Engineer: The target is a DUF2007 domain-containing protein from Christensenella: MIPCRRQEILKTPSVQKFSEVKNFLASKQILCDYSIDYRCHTGKCGEMRHLYVRDADYTRACEALRVILGAG

The starting nanobody, numbered sequentially along its chain, is: QVQLVESGGGLVQAGDSLRLSCAASGRTFIDGPVGWFRQALGKEREFVAVINLFLGNTYYTDSVKGRFTISRDNAKNTVYLQMNSLKPEDTAVYYCARIDSLLDDNAREEDSYDYWGQGTQVTVSS

Folding the sequences together gives this model.
Amino acid sequence: MIPCRRQEILKTPSVQKFSEVKNFLASKQILCDYSIDYRCHTGKCGEMRHLYVRDADYTRACEALRVILGAG
Amino acid sequence: QVQLVESGGGLVQAGDSLRLSCAASGRTFIDGPVGWFRQALGKEREFVAVINLFLGNTYYTDSVKGRFTISRDNAKNTVYLQMNSLKPEDTAVYYCARIDSLLDDNAREEDSYDYWGQGTQVTVSS
């Protein structure tokens, strides 16, 4: 069995932004994985959310995100 | 191993221009944020400029806006910082850095960067 490789498409402390991007990609039938790490930055601690797509989905995810983000 | 290498630093006079280069080796990076930071002697490292390779957008700290331009050479996967109208206060070690994520809200914050070069010295004499 070969582990499925993944690529990180979003890193954000914002729960709202994380959910919006994840839900958008799900609406395009792109399965996302995520991780949360806890870190302190300049004396403040909080969650950092990481959103991933599979390598096989990366190109399609980028195409979808360009439409809504206006990549120029 | 992943390695970022800055080049193009040197000693110049006020008013001169320099172009810094940032080359990546060891792997293909996600087309996300690539930033330049600088650290003057006795000061904390500060943000200078960033380009998101996926979106193409750029952002500059106020003190360099209109003088510095960040760009990419698509043929060689190199990021540049063109520094025009240099001032003595631009004297610093300049670092390039990359976020290994497509999108990041905090690309102005050094703690968001995953990979760093060793730096190149820029000295601007009056």
């Amino acid at each position: 069995m070969i582990p499925c490789r993944r690529q990180e498409i979003l890193k954000t402390p914002s729960v709202q932004k994380f959910s919006e991007v994840k839900n958008f990609l799900a609406s395009k039938q792109i399965l996302c994985d995520y991780s949360i790490d806890y870190r302190c930055h300049t004396g403040k601690c909080g969650e950092m959310r990481h959103l991933y797509v599979r390598d096989a989905d990366y190109t399609r995810a980028c195409e979808a995100l360009r439409v809504i983000l206006g990549a120029g | 191993q992943v390695q970022l290498v800055e080049s193009g630093g040197g000693l110049v006079q006020a008013g001169d221009s320099l172009r810094l280069s940032c080359a990546a080796s060891g792997r293909t990076f996600i087309d996300g944020p690539v930033g330049w930071f600088r650290q003057a002697l006795g000061k904390e490292r500060e943000f200078v400029a960033v380009i998101n390779l996926f979106l193409g957008n750029t952002y500059y700290t106020d003190s360099v806006k209109g003088r510095f331009t960040i760009s990419r050479d698509n043929a060689k996967n190199t990021v540049y910082l063109q520094m025009n109208s240099l001032k003595p206060e631009d004297t610093a070690v300049y670092y390039c850095a990359r976020i290994d994520s497509l999108l990041d809200d905090n690309a102005r914050e050094e703690d968001s960067y995953d990979y760093w070069g060793q730096g190149t010295q820029v000295t601007v004499s009056s």

Analyst: All structures and effects here are predicted, and none is measured.

Engineer: Weaker or stronger: the binder with Asp104Arg and Asp105Glu in CDR3?

Analyst: Far weaker, in the prediction, so the starting design remains the current lead. Both aspartates form salt bridges, with target Lys11 and Lys17 respectively. The variant has no reliable placement, but arginine probably repels Lys11, and the longer glutamate may spoil Asp105's hydrogen bond to target Thr12.

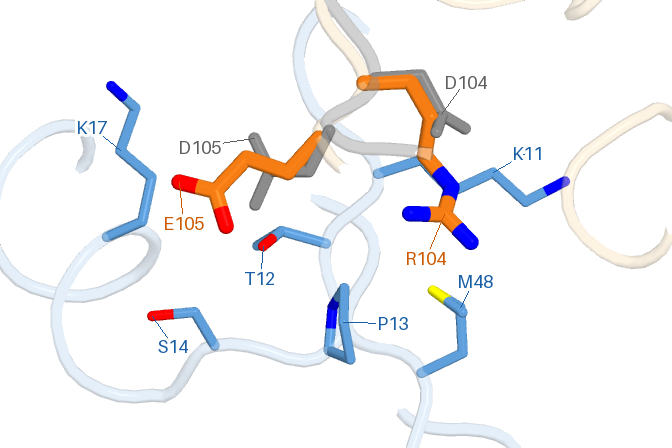
Asp104Arg and Asp105Glu, old side chains gray and new ones orange, with target Lys11, Thr12 and Lys17 in blue. Each close-up shows one of several predicted models, with close polar atoms joined by dashes; some don't hold up in repeat predictions, and the text doesn't count them.

Engineer: What would you expect from Phe29Asn and Asp31Asn in CDR1?

Analyst: Expect stronger binding, so both edits enter the current lead. Phe29 has no stable partner, whereas Asn29 grazes target Gln7 and Tyr58. Position 31 brushes Tyr58 either way, and binder Ile30 loses its packing on target Glu8. These faint contacts don't explain the gain.

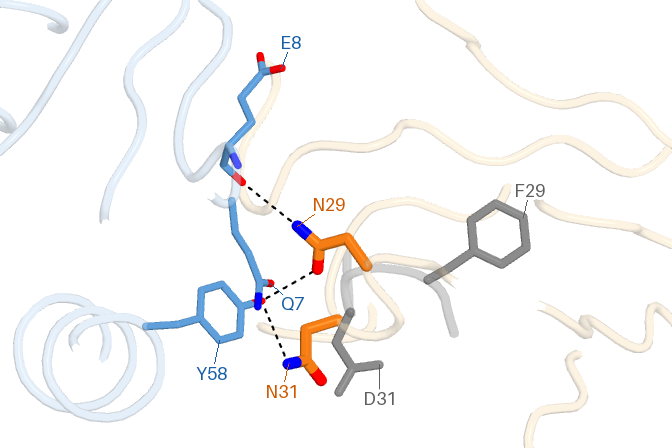
Phe29Asn and Asp31Asn with target Gln7, Glu8 and Tyr58.

Engineer: Should Arg27Glu with Asp114Asn be considered a gain-of-binding variant?

Analyst: No, predicted binding is about the same, and neither edit is kept. Position 27 in CDR1 has no lasting contact with either charge. In CDR3, neutral Asn114 gives up the salt bridge to target Lys11, suggesting that this bridge is dispensable here, perhaps because binder Asp104 also pairs with that lysine.

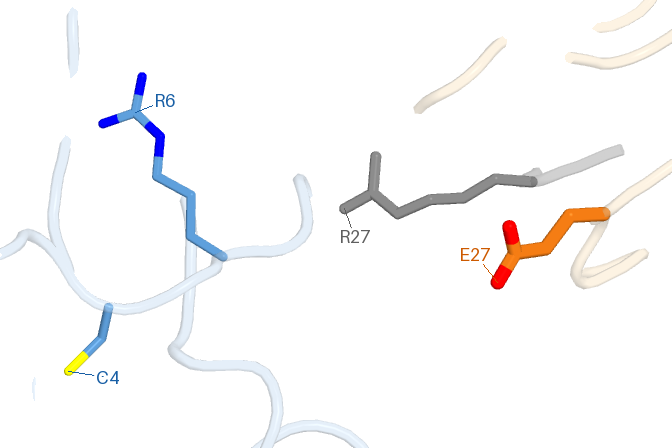
Arg27Glu with target Cys4 and Arg6.

Engineer: Do Arg27Thr, Asn29Gln and Asp105His favour binding or disfavour it?

Analyst: They strongly disfavour predicted binding and are dropped. No dependable complex emerges. The two CDR1 residues contribute little contact beforehand, so I suspect histidine's inability to replace Asp105's charge beside target Lys17, though this step doesn't isolate it.

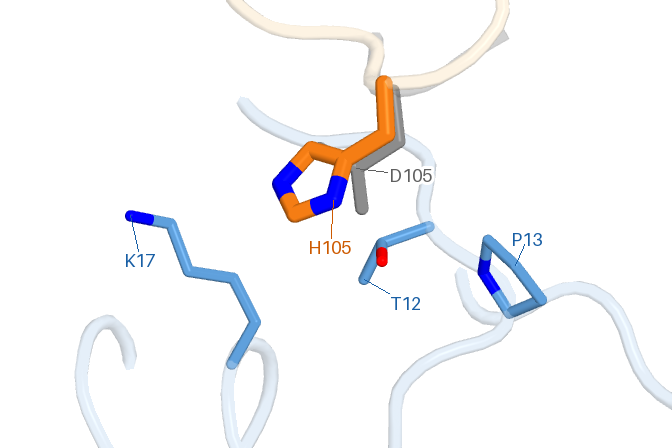
Asp105His with target Thr12, Pro13 and Lys17.

Engineer: Weaker or stronger with Phe54Asp in CDR2 and Leu103Ile in CDR3?

Analyst: Weaker, as modelled, so the current lead stands. Asp54 gains a salt bridge to target Arg66 but loses phenylalanine's packing on Leu65 and Arg66. Ile103 keeps the backbone hydrogen bonds to target Ile9 and Lys11 but no longer reaches Leu69. A new charge pair apparently cannot repay the lost packing on the target's helix.

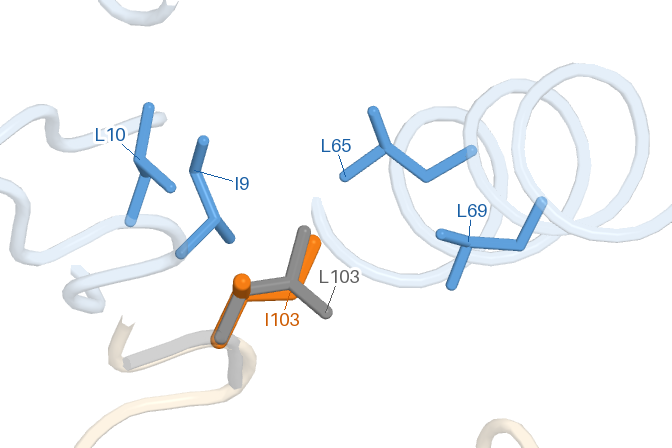
Leu103Ile with target Ile9, Leu10, Leu65 and Leu69.

Engineer: What would you expect if CDR3 carried Ser101Pro, Leu102Trp and Leu103Gln?

Analyst: Expect much weaker binding, and none is retained. This stretch normally pairs, backbone to backbone, with the target strand at Glu8, Ile9 and Lys11. The variant's position is uncertain, but proline could distort that pairing, tryptophan could crowd it, and glutamine removes a hydrophobic side chain.

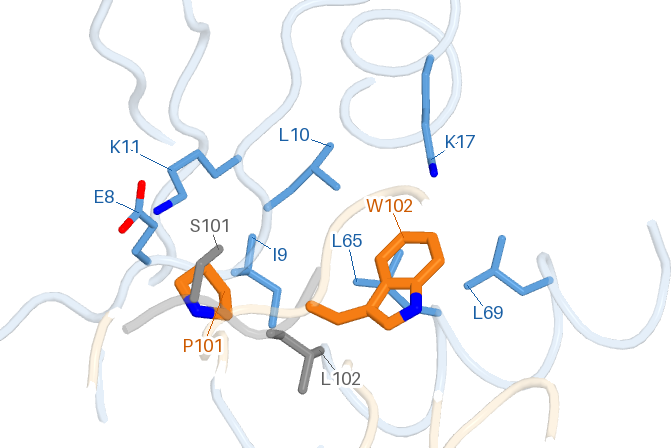
Ser101Pro and Leu102Trp with target Glu8, Ile9, Leu10 and Lys11.

Engineer: Do Phe54Tyr, Asp105Gln and Asp111Asn make a gain-of-binding variant?

Analyst: No, the predicted loss is large, and they are discarded. In the current lead, Phe54 lies against the target helix, Asp105 pairs with target Lys17, and Asp111 in CDR3 hydrogen-bonds to target His41. With no trustworthy arrangement for the variant, I can't separate the added hydroxyl from the two lost charges.

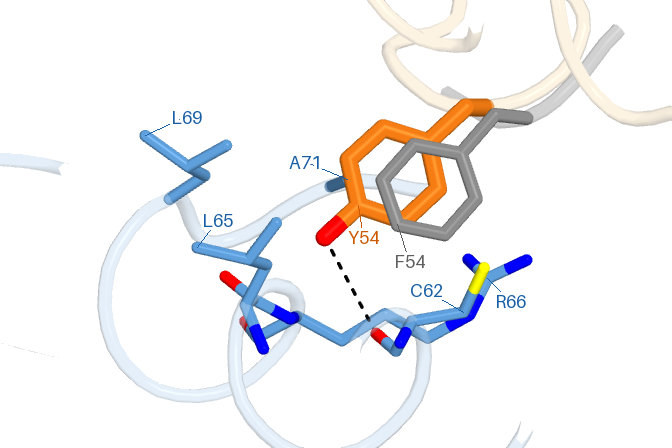
Phe54Tyr with target Cys62, Leu65, Arg66 and Leu69.

Engineer: Do Phe54Leu, Ser101Ala and Ser112Gly favour binding or disfavour it?

Analyst: They disfavour it in the prediction and aren't adopted. Leu54 preserves the helix contacts, and Gly112 keeps a backbone hydrogen bond to target Lys11. Ala101 trades serine's hydrogen bond to target Leu10 for packing on Leu10 and Lys11. Although binder Leu102 gains a backbone bond, binder Asp100 approaches target Glu8. That repulsion, or a floppier CDR3 with glycine, may be the cost.

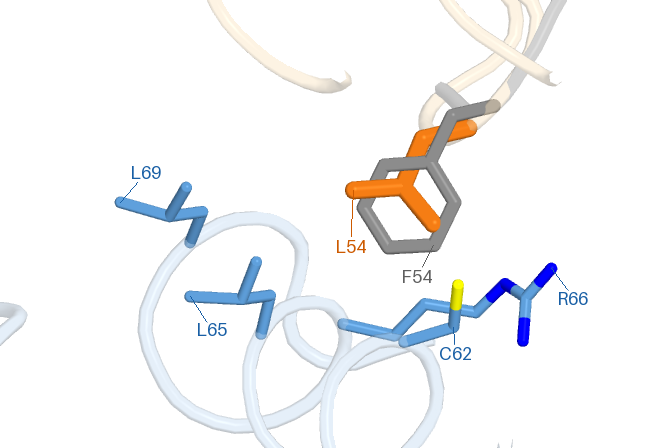
Phe54Leu with target Cys62, Leu65, Arg66 and Leu69.

Engineer: Weaker or stronger: Ser101Ala, Asp104Ala and Ala107Leu, all in CDR3?

Analyst: Stronger, by prediction, and this becomes the current lead. Ala101 rests on target Glu8 and Leu10 without serine's hydrogen bond, Ala104 surrenders the salt bridge to target Lys11, and position 107 still has no regular partner. Binder Asp105 gains packing on target Pro13, while binder Leu103 loses it on Leu10. The contacts offer no clear reason for the improvement.

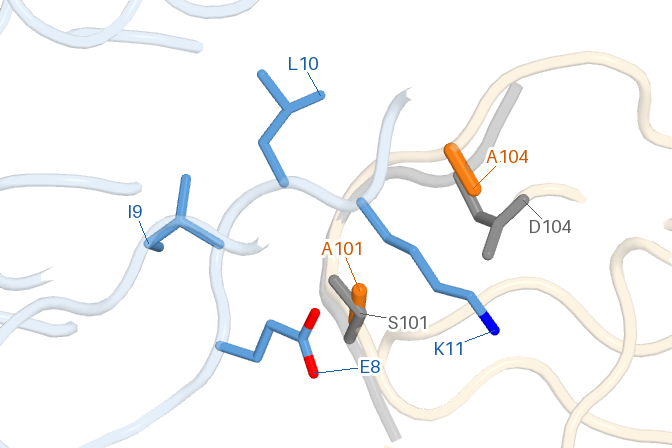
Ser101Ala and Asp104Ala with target Glu8, Leu10 and Lys11.

Engineer: What would you expect from Ala101Leu with Asp114Thr?

Analyst: Expect far weaker binding, leaving the current lead unchanged. The variant can't be placed with confidence. Leucine may be too bulky where alanine meets target Glu8 and Leu10, and threonine removes the remaining salt bridge to target Lys11.

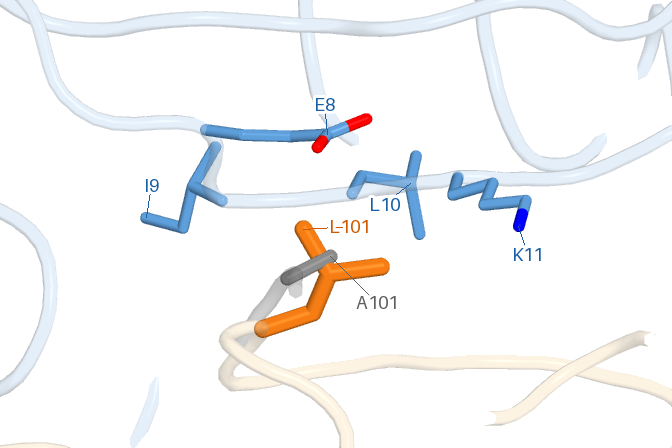
Ala101Leu with target Glu8, Ile9, Leu10 and Lys11.

Engineer: Should Arg27Lys, Ala101Lys and Asp114Trp count as a gain in binding?

Analyst: No, computed binding falls sharply, and they are set aside. Arg27 only skims target Arg5, Arg6 and Asp55, and the new contacts are uncertain. Again a long side chain at 101 accompanies loss of the acid at 114, so either could be responsible.

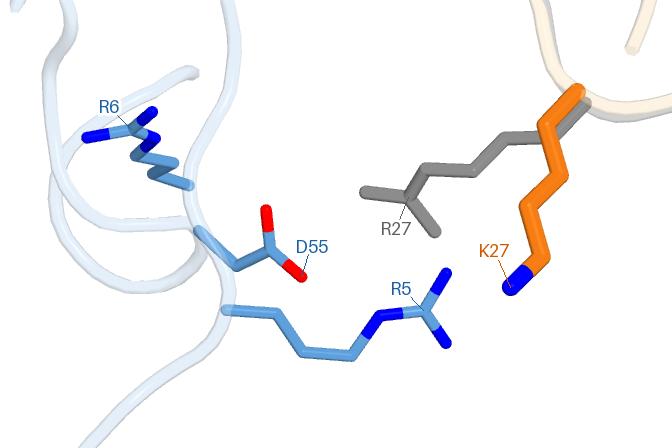
Arg27Lys, overlaid on the earlier design's pose, with target Arg5, Arg6 and Asp55.

Engineer: Do Asn31Asp, Leu102Val and Ala104Asp favour binding or disfavour it?

Analyst: They heavily disfavour modelled binding, so the current lead holds. Beforehand, Asn31 hydrogen-bonds to target Tyr58, Leu102 sits against target Ile9 and Cys62, and Ala104 hardly meets target Lys11. Afterwards there is no convincing complex. Both aspartates occur in the starting design, so the cause is unclear and may depend on the surrounding sequence.

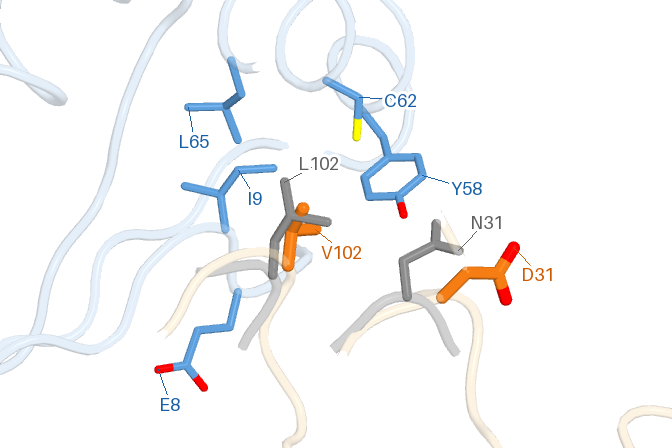
Leu102Val and Asn31Asp with target Ile9, Tyr58 and Cys62.

Engineer: Weaker or stronger with Arg27Glu and Leu55Asn?

Analyst: Weaker is the prediction, and neither is kept. Glu27 gains a salt bridge to target Arg5. In CDR2, position 55 exchanges a backbone hydrogen bond with target Gly72 for packing on Ala71. Since Arg27Glu also appears in an earlier neutral step, the polar replacement for Leu55 is the likelier cause.

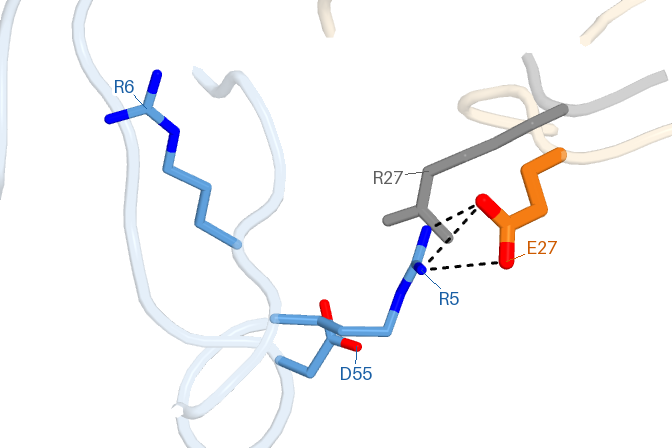
Arg27Glu with target Arg5, Arg6 and Asp55.

Engineer: What would you expect from Phe54Leu, Leu102Val and Glu109Asp?

Analyst: Expect stronger binding, and all three join the current lead. Leu54 retains phenylalanine's contacts with target Cys62, Leu65 and Arg66. Val102 loses a backbone bond to target Ile9 but adds packing on Tyr58, while position 109 in CDR3 stays unengaged. Binder Asn31 gains a backbone hydrogen bond to Tyr58, and binder Leu55 and Leu103 settle against target Arg66 and Leu10, respectively. Smaller side chains may allow a closer fit, but both Phe54Leu and Leu102Val also occur in losing steps, so the credit belongs to the combination.

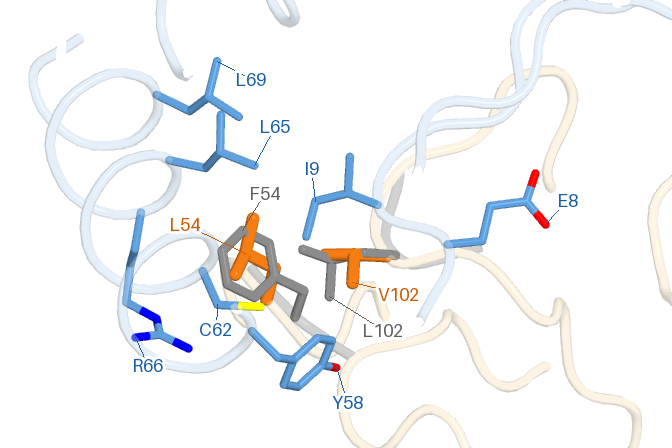
Leu102Val and Phe54Leu with target Ile9, Tyr58, Cys62, Leu65 and Arg66.

Engineer: Is the binder with Leu103Met, Asp111Glu and Asp114Glu a gain-of-binding variant?

Analyst: No, it is predicted to lose binding and is dropped. Met103 adds packing on target Leu65, but Glu111 loses the hydrogen bond to target His41. Glu114 still pairs with target Lys11 while nearing the like-charged Glu8, and binder Asn31 loses its backbone bond. The longer acids seem to fit less well.

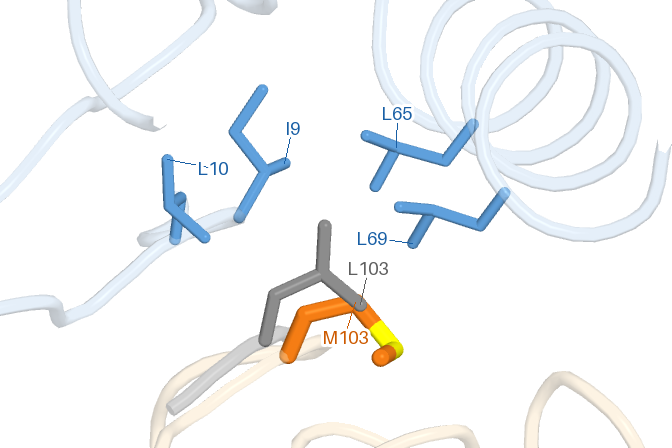
Leu103Met with target Ile9, Leu10, Leu65 and Leu69.

Engineer: Do Val102Ala and Asp111Tyr favour binding or disfavour it?

Analyst: Neither, it seems from the prediction, so the current lead stays. Ala102 keeps the backbone bond to target Glu8 and packing on Ile9 but loses Tyr58 and Cys62. Tyr111 leans on target His41 without the hydrogen bond, and binder Leu54 leaves target Leu65. Those contacts may be dispensable, or the aromatic ring may compensate.

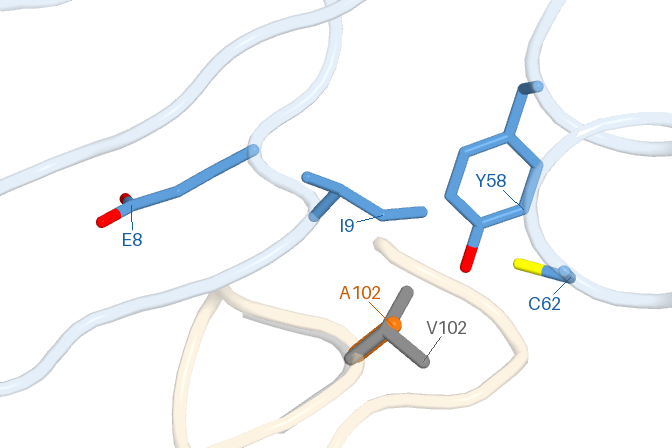
Val102Ala with target Glu8, Ile9, Tyr58 and Cys62.

Engineer: Weaker or stronger: Leu55Asp with Asp105Tyr?

Analyst: Far weaker, as computed, and both are rejected. Leu55 packs against target Arg66 and Leu69, whereas aspartate scarcely reaches Leu69. Tyr105 lies against target Leu10 and Lys17 but forfeits the Thr12 hydrogen bond and Lys17 salt bridge. Despite some new contacts elsewhere, losing both hydrophobic packing and a charge pair probably dominates.

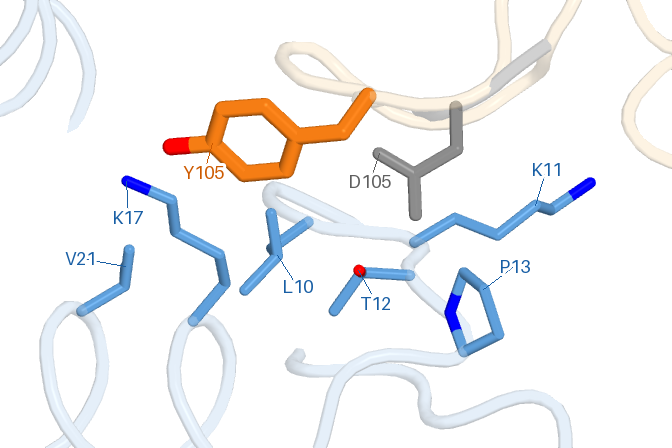
Asp105Tyr with target Leu10, Thr12 and Lys17.

Engineer: What would you expect from Leu54Phe with Asp111Pro?

Analyst: Expect weaker binding, so neither carries forward. Phe54 adds contact with target Leu69, but binder Leu55 leaves target Arg66 and binder Asn31 loses its backbone bond to target Tyr58. Pro111 still touches target His41, swapping that hydrogen bond for a backbone one to Arg39. The larger ring may shift the fit, or proline may constrain CDR3.

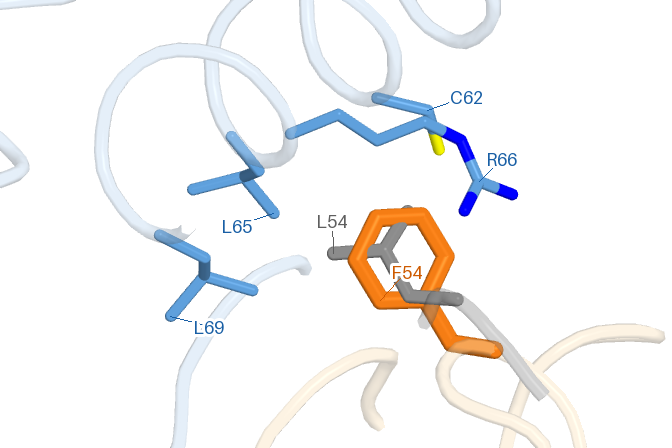
Leu54Phe with target Cys62, Leu65, Arg66 and Leu69.

Engineer: Should Leu103Trp with Ala104Trp be considered a gain-of-binding variant?

Analyst: No, predicted binding is far weaker, and the current lead remains. Trp103 keeps leucine's backbone bonds and packing on target Leu10 and Leu69, while Trp104 adds packing on target Lys11 and Met48. The contacts don't account for the loss, though two bulky neighbours could strain the loop.

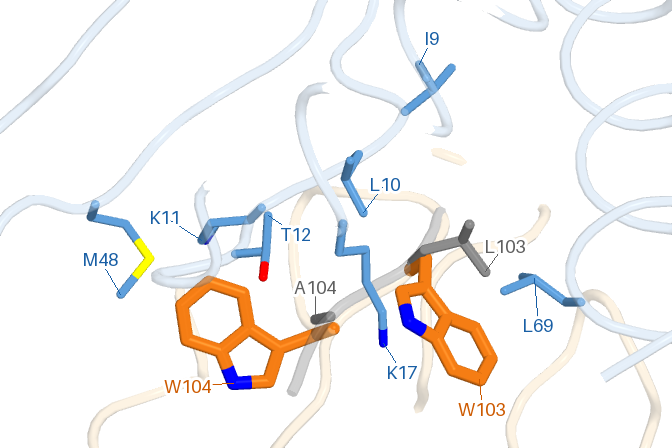
Leu103Trp and Ala104Trp with target Leu10, Lys11, Met48 and Leu69.

Engineer: Which design is best overall?

Analyst: The one carrying Phe29Asn, Asp31Asn, Phe54Leu, Ser101Ala, Leu102Val, Asp104Ala, Ala107Leu and Glu109Asp. It is predicted to bind far better than the start, with a confidently modelled interface: QVQLVESGGGLVQAGDSLRLSCAASGRTNINGPVGWFRQALGKEREFVAVINLLLGNTYYTDSVKGRFTISRDNAKNTVYLQMNSLKPEDTAVYYCARIDAVLADNLRDEDSYDYWGQGTQVTVSS

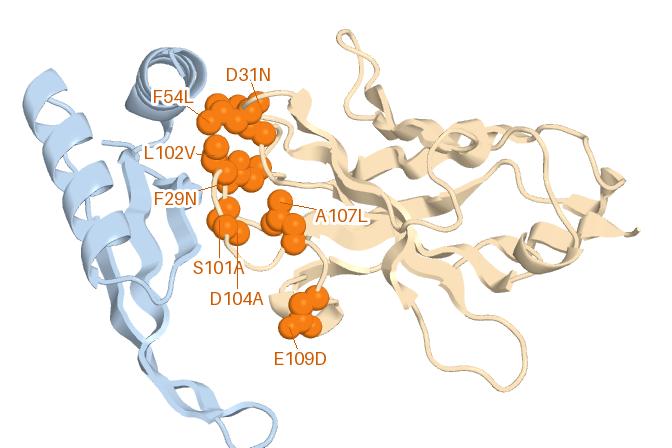
The whole final complex, target pale blue and binder pale orange, with side chains that differ from the start as orange spheres.

Engineer: What does this target want from a binder?

Analyst: The predictions favour a CDR3 whose backbone at 102 and 103 pairs with the target strand at Glu8, Ile9 and Lys11. That goes with a small residue at 101, a modest hydrophobic one at 102 and leucine at 103. They also favour Asp105 facing target Thr12 and Lys17, since every variant replacing it fares far worse. Binder Asp114 pairs with target Lys11, while 104 can be alanine. Binder Asp111 meets target His41, though tyrosine is tolerated there in one combination.

On the target helix, the favoured design sets CDR2 leucines 54 and 55 against Cys62, Leu65, Arg66 and Leu69, while CDR1 asparagines 29 and 31 hydrogen-bond to Tyr58.

The predictions discourage polar replacements at 54 and 55, bulky residues at 101, tryptophans across 102 to 104, and longer acids in place of the contacting aspartates. Because every step combines edits, these preferences are inferences, but they point to compact side chains and well-placed charges over simply adding contact.